Variants of an antibody Fv modelled against a conserved archaeal protein

The target was a conserved archaeal protein from Sulfolobaceae: MSGLRVERLKRRGLRFLDNAKDDLKNGYYDIAIFHVEQAVQLYTKAVIFELFGKEYTIHGIRGLLSYLTKLLEENGYKELSRRIVEFTKENRDTLLGIEEAYISSRYEDIDFGRYEAESSVQTAESLIKLLDEIVDNVKLGKA

The starting Fv, numbered sequentially along each chain, was: VH: QVQLVQSGAEVKKPGASVKVSCKAFGYISTDSYSHWVRQAPGQGLEWVGWISIQFGFTNYAQKFQGRVTMTRDTSISTAYMELSRLRSDDTAVYYCARDKERGLAMAIWGQGTMVTVSS VL: DIQMTQSPSSVSASVGDRVTIACRASESILIEVNWYQQRPGKAPQLLIYAADDLHSGVPSRFSGSGSGTDFTLTINSLQPEDFATYYCQQDLWVPYTFGGGTKLEIK

Computed backbone of the complex, before any changes:
């Protein structure tokens, strides 16, 4: 049951990321960033459920990452938690832009450019890679 | 550079409302938020809420929900905070503050507006 | 809501001293902590944002550190103008919340 749900959420997240790459290619930058937000949100939720059996319903990418760091530290994975904190620090401006693109898509066009969309896709790819590494390390029992 | 100038001190009776203005001079990015923070005499800082200048979204601390309204008029670079059903423990200095960039801390502060609520 | 606990609530120090102020969040807030200085009768002023980034125009004797739940403001070589109240504040989770303040007094 939980394995099928995790796989479904991860596939949906990756599909949103593919959609974001297509939007970027076609010049739909604000839509691309919106799809990045959805990809990251779904993939991060899937990882939290896979590792700890927890569901988190609050929106916001940095909020989800903060919750994941809490769970990692509570379960003895301080080094993996530190890697997430470093990621959020290194990518802070882009993560803030992704969060705002989600909010603004509901009300009014913001003029996001190619650079912002490219950075968002790259940040999403890096985050998913980091999340996959975290899952692998937790399953191997590394702290 | 950038300045926030607030309206003058107010003396109000319990049950009244007060509306404080905060006018920005100089360039501030349209994607910044206008924050409101209060400080009761001799006390610490308390966040009241924010308004997105660009979109008009508001977010209020739960304690003020239902009593506070934040608005803005982008044509005159002014944000407003209105607090209704005033009580004596609303006596405080009310500050407006702006970040310089989305997601950054409150970098620019107004001079504060003393609101005194007395019977 | 995220509780921000500052310590100490007050500290007496001399010009030239090194002062450290601690701030603890009730939950992880990553690096989303800001530090403000408030001189008597004045509005607060931003010192540090994102845990350790110095705001433009702030003297280099101020520094911040920390991540997760535990954060520190350090003032190296205290100056007369540094006698003020200092507040930490988190801006990850609404409502944004401040610490109770640390009053830095001469002597």
């Amino acid at each position: 049951m939980s394995g099928l749900r995790v796989e479904r959420l991860k596939r949906r997240g990756l599909r949103f990321l593919d959609n974001a790459k297509d939007d970027l290619k076609n010049g739909y930058y604000d839509i691309a960033i919106f799809h990045v937000e959805q990809a990251v949100q779904l993939y991060t939720k899937a990882v939290i459920f896979e590792l700890f059996g927890k569901e988190y319903t609050i929106h916001g990418i940095r909020g989800l990452l903060s919750y994941l760091t809490k769970l990692l530290e509570e379960n003895g994975y301080k080094e993996l938690s530190r890697r997430i904190v470093e990621f959020t620090k290194e990518n802070r401006d882009t993560l803030l832009g992704i969060e705002e693109a989600y909010i603004s898509s509901r009300y009014e066009d913001i003029d996001f450019g190619r650079y912002e969309a490219e950075s968002s896709v790259q940040t999403a790819e890096s985050l998913i890679k980091l999340l996959d590494e975290i899952v692998d390390n937790v399953k191997l029992g590394k702290a | 550079q950038v300045q926030l100038v607030q309206s003058g001190a107010e003396v109000k009776k319990p049950g009244a409302s007060v509306k404080v203005s905060c006018k920005a001079f100089g360039y501030i990015s349209t994607d910044s938020y206008s924050h409101w923070v209060r400080q009761a005499p001799g006390q610490g800082l308390e966040w009241v809420g924010w308004i997105s200048i660009q979109f008009g979204f508001t977010n209020y601390a739960q304690k003020f929900q239902g009593r506070v309204t934040m608005t803005r008029d982008t044509s005159i670079s002014t944000a407003y905070m209105e607090l209704s059903r005033l009580r004596s423990d609303d006596t405080a200095v009310y500050y407006c503050a702006r970040d310089k960039e989305r997601g950054l801390a409150m970098a620019i502060w107004g001079q504060g507006t003393m609101v005194t609520v007395s019977s | 809501d995220i509780q921000m606990t500052q310590s100490p609530s007050s500290v007496s120090a001399s010009v030239g001293d090194r002062v450290t102020i601690a701030c603890r969040a009730s939950e992880s807030i990553l690096i989303e902590v800001n530090w403000y200085q408030q001189r008597p009768g004045k509005a607060p002023q931003l010192l540090i944002y994102a845990a350790d980034d110095l705001h433009s125009g702030v003297p280099s004797r101020f520094s911040g550190s920390g991540s997760g739940t535990d954060f520190t403001l350090t003032i190296n070589s205290l100056q007369p103008e540094d006698f003020a109240t200092y507040y930490c504040q988190q801006d990850l989770w609404v409502p944004y919340t401040f610490g109770g303040g640390t009053k830095l007094e001469i002597k």

All structures and outcomes described here were computational predictions, untested by experiment.

The first mutant combined heavy-chain L104D with light-chain I31V. Leu104, in CDR-H3, had only grazed target Arg92, while Ile31, in CDR-L1, had rested against target Lys89. With both edits, the complex was predicted to be far less stable, and no reliable binding pose emerged. Either the new charge or the shorter side chain could have disturbed nonpolar packing.

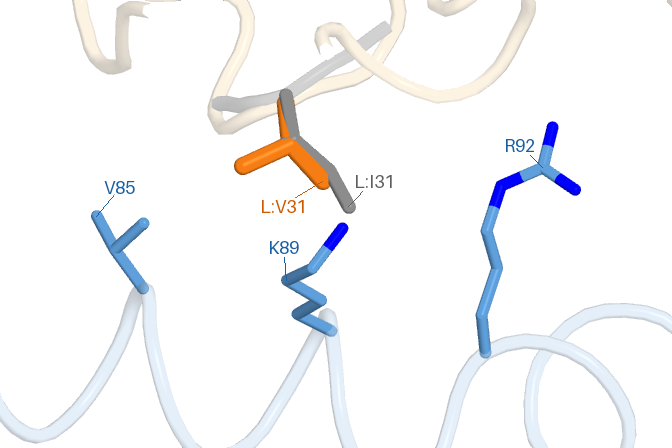
Light-chain I31V is shown with the old side chain in gray, the new one in orange, and target Val85, Lys89 and Arg92 in blue. In every panel, a dashed line is a polar contact in that particular model; the text follows the consensus of the predictions, so the two can differ.

Heavy-chain R102Y replaced a CDR-H3 arginine that lay against target Glu100 and formed a salt bridge with it. Introduced into the current lead, still the starting design, it produced a predicted loss in binding. Its contacts were uncertain, but tyrosine lacked the positive charge that probably suited this acidic site.

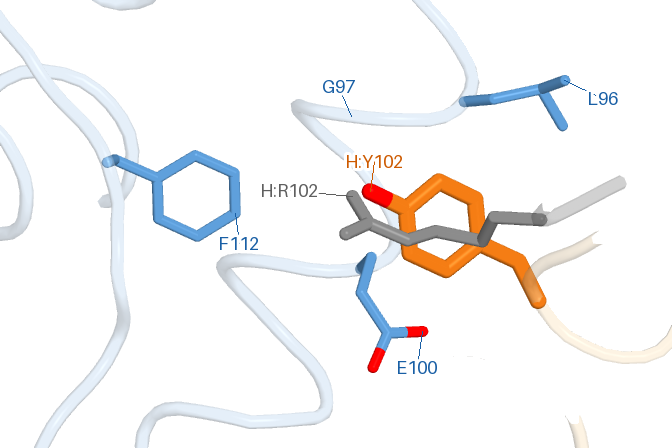
Heavy-chain R102Y is shown with target Leu96, Glu100 and Phe112.

Light-chain I31Y put an aromatic ring in place of the isoleucine touching target Lys89. All told, this mutant was expected to bind far more weakly. It could not be placed with confidence; the ring may have been too bulky to fit against the target helix.

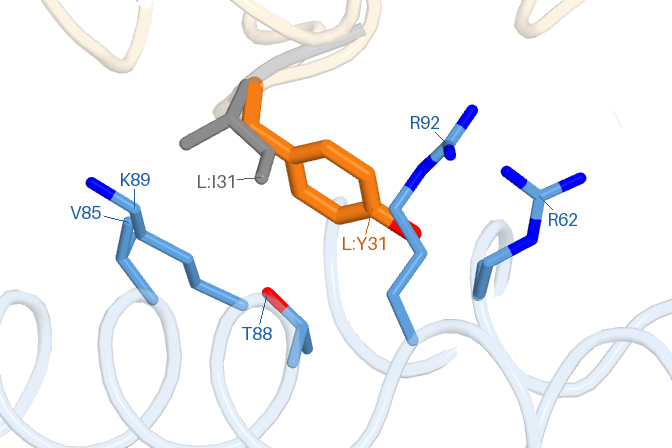
Light-chain I31Y is overlaid on the earlier design's pose beside target Val85, Thr88, Lys89 and Arg92.

Light-chain I31E made the same neighbour of target Lys89 acidic. The mutant was predicted to associate far less readily than the current lead. No dependable pose showed whether glutamate reached the lysine, but the result suggested that an opposite charge could not replace the fit of isoleucine.

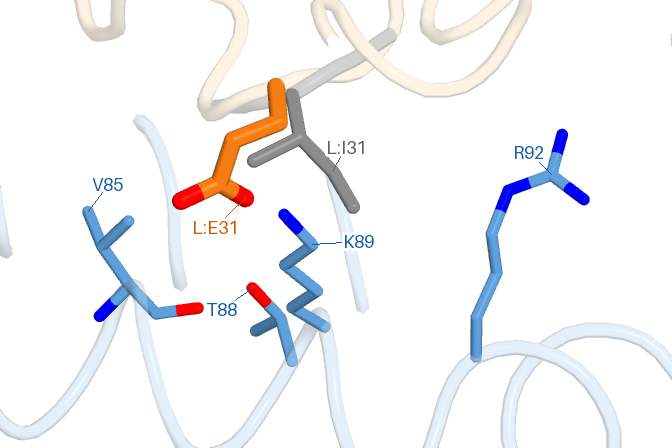
Light-chain I31E is shown with target Val85, Thr88, Lys89 and Arg92.

Light-chain L30V shortened a CDR-L1 leucine nestled among target Arg62, Ser66 and Thr88. With this edit, the Fv was modelled as a much looser partner. Its binding geometry remained unresolved, although valine plausibly fell short of the helical surfaces that leucine had spanned.

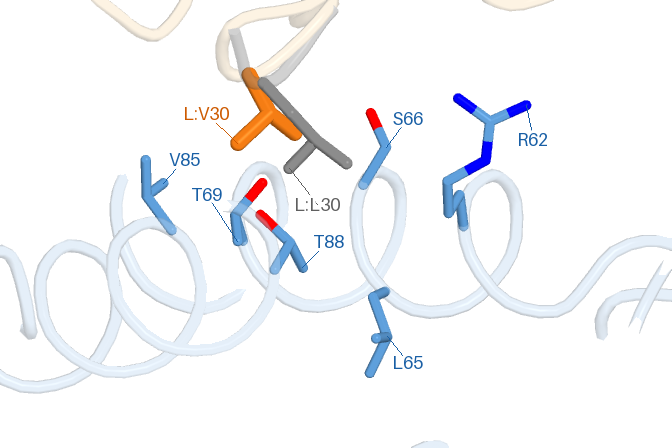
Light-chain L30V is overlaid on the earlier design's pose beside target Arg62, Ser66 and Thr88.

Heavy-chain F55G was paired with light-chain E32R. Phe55, in CDR-H2, had contacted target Ser104 and Ile110, and Glu32, in CDR-L1, had formed salt bridges with target Arg62 and Arg92. Predicted affinity fell sharply, and no credible pose was obtained. Repulsion between the new arginine and the target's pair, loss of the phenyl ring, or both could have been responsible.

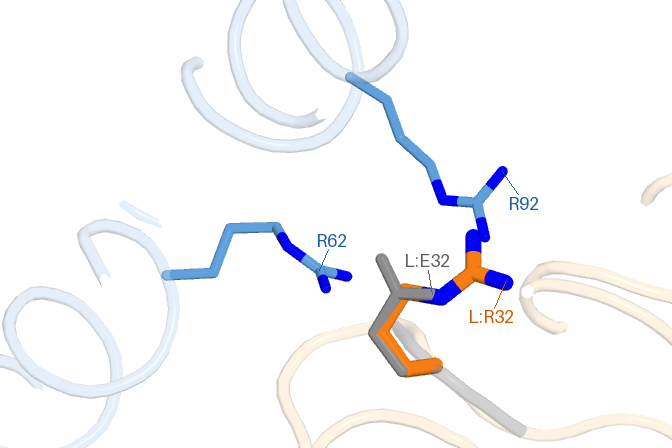
Light-chain E32R is overlaid on the earlier design's pose beside target Arg62 and Arg92.

Light-chain L30I exchanged the leucine contacting target Arg62, Ser66 and Thr88 for its isomer. Once the binder acquired this edit, the computed complex was far less stable, with no well-defined arrangement. Because size and hydrophobicity were conserved, shape probably mattered: isoleucine, like valine, branched closer to the backbone than leucine.

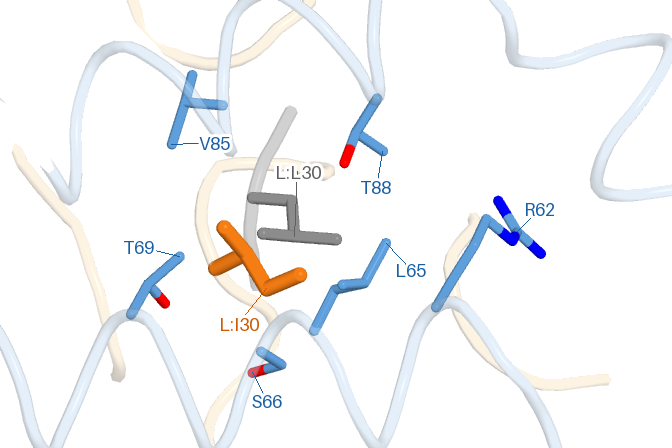
Light-chain L30I is shown with target Arg62, Leu65, Ser66 and Thr88.

Heavy-chain F57L was combined with light-chain L30V. Phe57, in CDR-H2, had leaned on target Ile103 and Tyr107, and Leu30 on target Arg62, Ser66 and Thr88. In the current lead, the pair produced a large predicted loss in binding and left the contacts uncertain. L30V alone had done likewise, so little could be inferred about F57L.

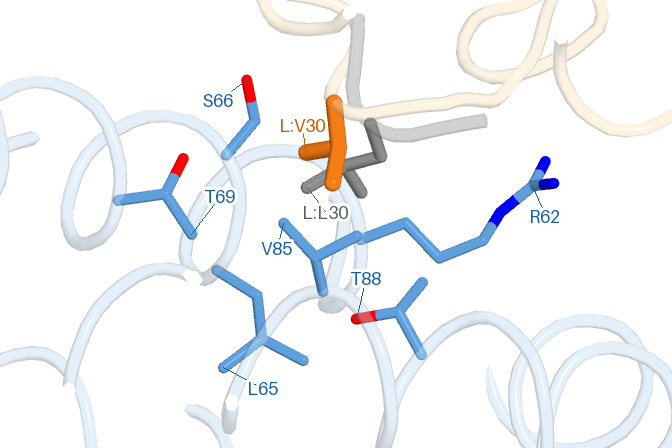
Light-chain L30V is shown with target Arg62, Ser66, Thr69 and Thr88.

Light-chain W93I replaced a CDR-L3 tryptophan lying against target Tyr56, Ile58 and Gly63. Overall, the mutant was predicted to bind more strongly, and it became the current lead. Isoleucine merely brushed target Tyr56, so the contacts did not explain the gain. The large indole may have hindered the seating of neighbouring residues.

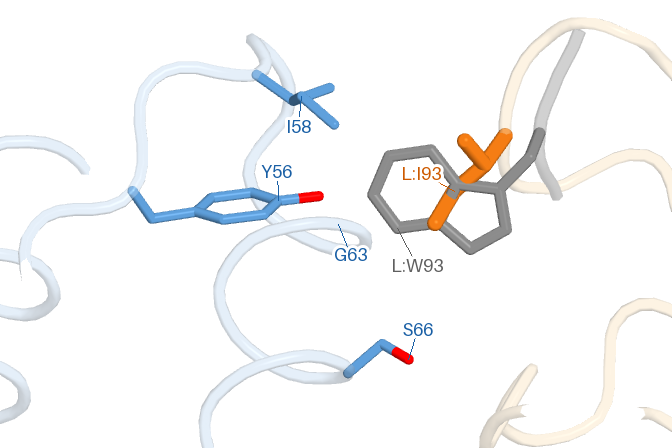
Light-chain W93I is shown with target Tyr56, Ile58 and Gly63.

Heavy-chain R102M removed an arginine that, in the current lead, touched target Leu96 and Glu100. This mutant was expected to associate far less readily, and its pose was unreliable. Together with the tyrosine result, this suggested that nonpolar packing could not substitute for a long, positively charged side chain near target Glu100.

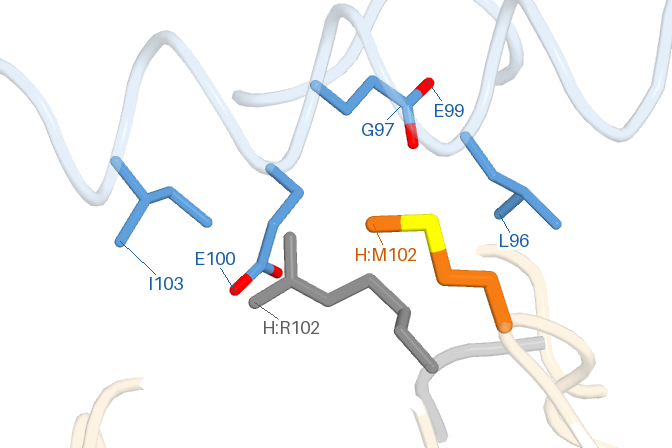
Heavy-chain R102M is shown with target Leu96, Glu99 and Glu100.

Heavy-chain D31K and G103R were introduced together. Asp31, in CDR-H1, had sat near the like-charged target Glu100, and Gly103, in CDR-H3, had made a backbone hydrogen bond with target Arg92. So edited, the Fv was a tighter predicted partner and became the current lead, retaining light-chain W93I. Lys31 formed a salt bridge with target Glu116, and Arg103 kept the backbone bond. Light-chain Asp91 gained a backbone hydrogen bond with target Arg62 and a salt bridge with target Arg92. Light-chain Glu32 also settled against the former arginine, while light-chain Ala50 lost contact with the latter. Replacing repulsion with attraction plausibly helped, but neither edit was tested alone.

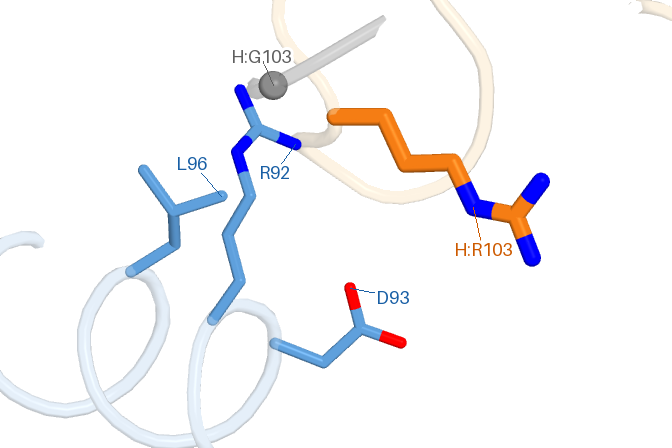
Heavy-chain G103R is shown with target Arg92, Asp93 and Leu96.

Heavy-chain F57I replaced the ring now touching target Ile103, Ser104 and Tyr107. Predicted affinity was about the same, and the edit was not kept. Isoleucine reached the same residues, suggesting that a sizeable aliphatic group could serve as well as an aromatic one.

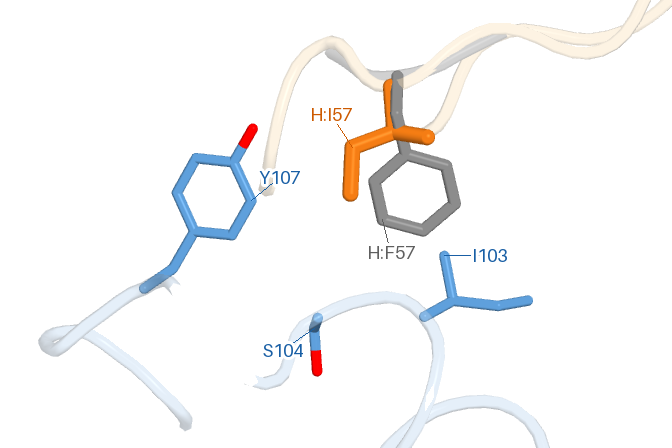
Heavy-chain F57I is shown with target Ile103, Ser104 and Tyr107.

Light-chain D91A altered the CDR-L3 aspartate that had a salt bridge with target Arg92 and a backbone hydrogen bond with target Arg62. With alanine there, the modelled complex was about as stable as before, and the current lead was retained. The backbone bond survived while the salt bridge disappeared, perhaps at little cost because light-chain Glu32 already paired with that arginine.

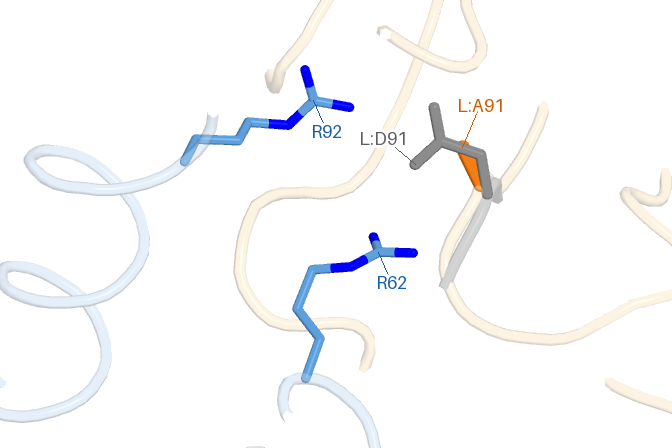
Light-chain D91A is shown with target Arg62 and Arg92.

Light-chain L92G removed a CDR-L3 side chain resting on target Arg62. Introduced into the current lead, it produced a large computed loss in binding. Glycine made a backbone hydrogen bond with that arginine. Heavy-chain Tyr33 and Phe57 met target Glu100, and heavy-chain Phe55 traded target Ser104 for Phe112. These contacts apparently could not offset the lost leucine packing or a more flexible loop.

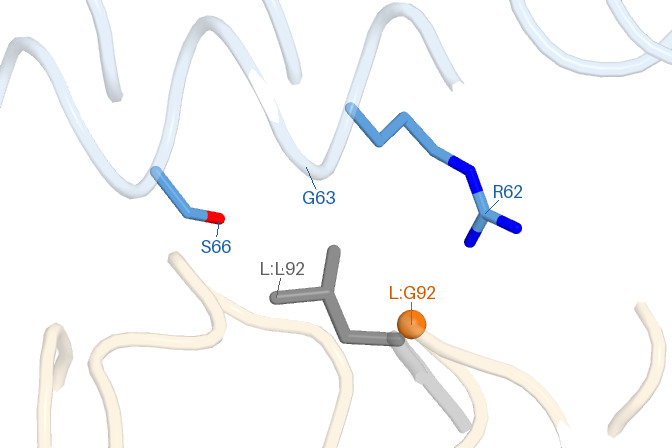
Light-chain L92G is shown with target Arg62, Gly63 and Ser66.

Heavy-chain F55L was paired with light-chain E32G. Phe55 had contacted target Ser104 and Tyr107, while Glu32 had lain against target Arg62 and Arg92, forming salt bridges with both. All told, the mutant was predicted to bind more weakly. Leucine preserved the ring's contacts, whereas glycine made no lasting contact. Heavy-chain Arg102 gained contact with target Gly97 and a salt bridge with target Glu116, and light-chain Leu30 reached target Thr69. Removal of the glutamate was the likelier cause, although the edits were not separated.

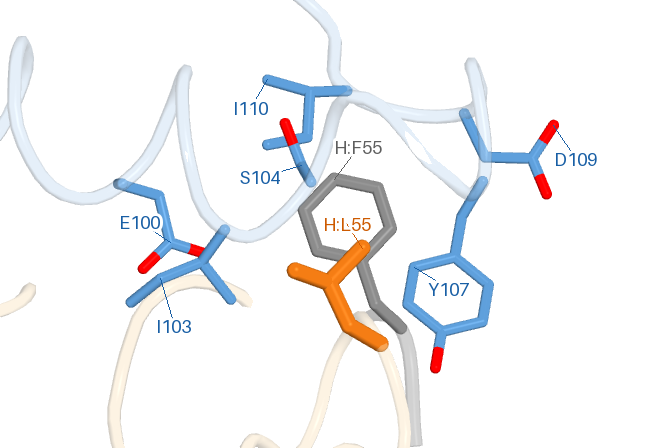
Heavy-chain F55L is shown with target Ser104, Tyr107 and Ile110.

Light-chain I31D and E32Q changed the isoleucine on target Lys89 and the glutamate bridging target Arg62 and Arg92. The mutant was expected to associate far less readily than the current lead. Asp31 kept the lysine contact and added a salt bridge, Gln32 hydrogen-bonded to both arginines, and heavy-chain Arg102 touched target Gly97. These interactions seemed a poor exchange for the isoleucine's nonpolar surface and the glutamate's charge, though the share of each was unknown.

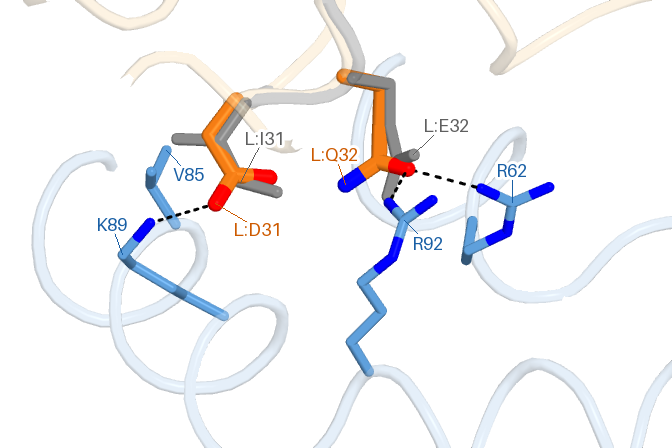
Light-chain I31D and E32Q are shown with target Arg62, Lys89 and Arg92.

The best design overall carried light-chain W93I with heavy-chain D31K and G103R. It was predicted to bind far better than the start, and its interface was modelled with moderate confidence.

Its sequence was: VH: QVQLVQSGAEVKKPGASVKVSCKAFGYISTKSYSHWVRQAPGQGLEWVGWISIQFGFTNYAQKFQGRVTMTRDTSISTAYMELSRLRSDDTAVYYCARDKERRLAMAIWGQGTMVTVSS VL: DIQMTQSPSSVSASVGDRVTIACRASESILIEVNWYQQRPGKAPQLLIYAADDLHSGVPSRFSGSGSGTDFTLTINSLQPEDFATYYCQQDLIVPYTFGGGTKLEIK

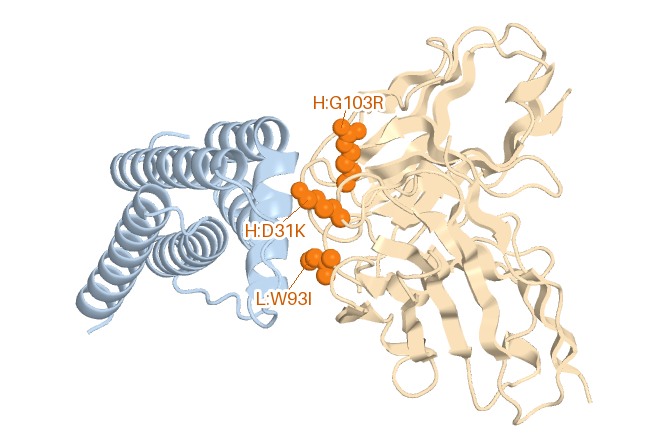
The whole final complex is shown with the target in pale blue, the binder in pale orange, and side chains that differ from the start as orange spheres.

The predictions favored a closely fitted light chain around target Arg62, Lys89 and Arg92, with leucine at light-chain positions 30 and 92, isoleucine at 31 and, judging from paired edits, glutamate at 32. Light-chain Ser28 supplied hydrogen bonds to target Ser66 and Thr69, and light-chain Asp52 and Asp53 paired with target Lys89, but these were never varied. Isoleucine was preferred to tryptophan at light-chain 93, and the charge at light-chain 91 appeared dispensable.

On the heavy chain, the predictions favored positive charge facing target Glu100 and Glu116, with Arg102 retained and Lys31 introduced alongside Arg103. Hydrophobic side chains at heavy-chain 55 and 57 covered the patch around target Ser104 and Tyr107, with no ring required at 57. They disfavored neutral replacements for heavy-chain Arg102 and, on the light chain, beta-branching at 30, aromatic or acidic residues at 31, glycine at 92, and probably any loss or reversal of the negative charge at 32.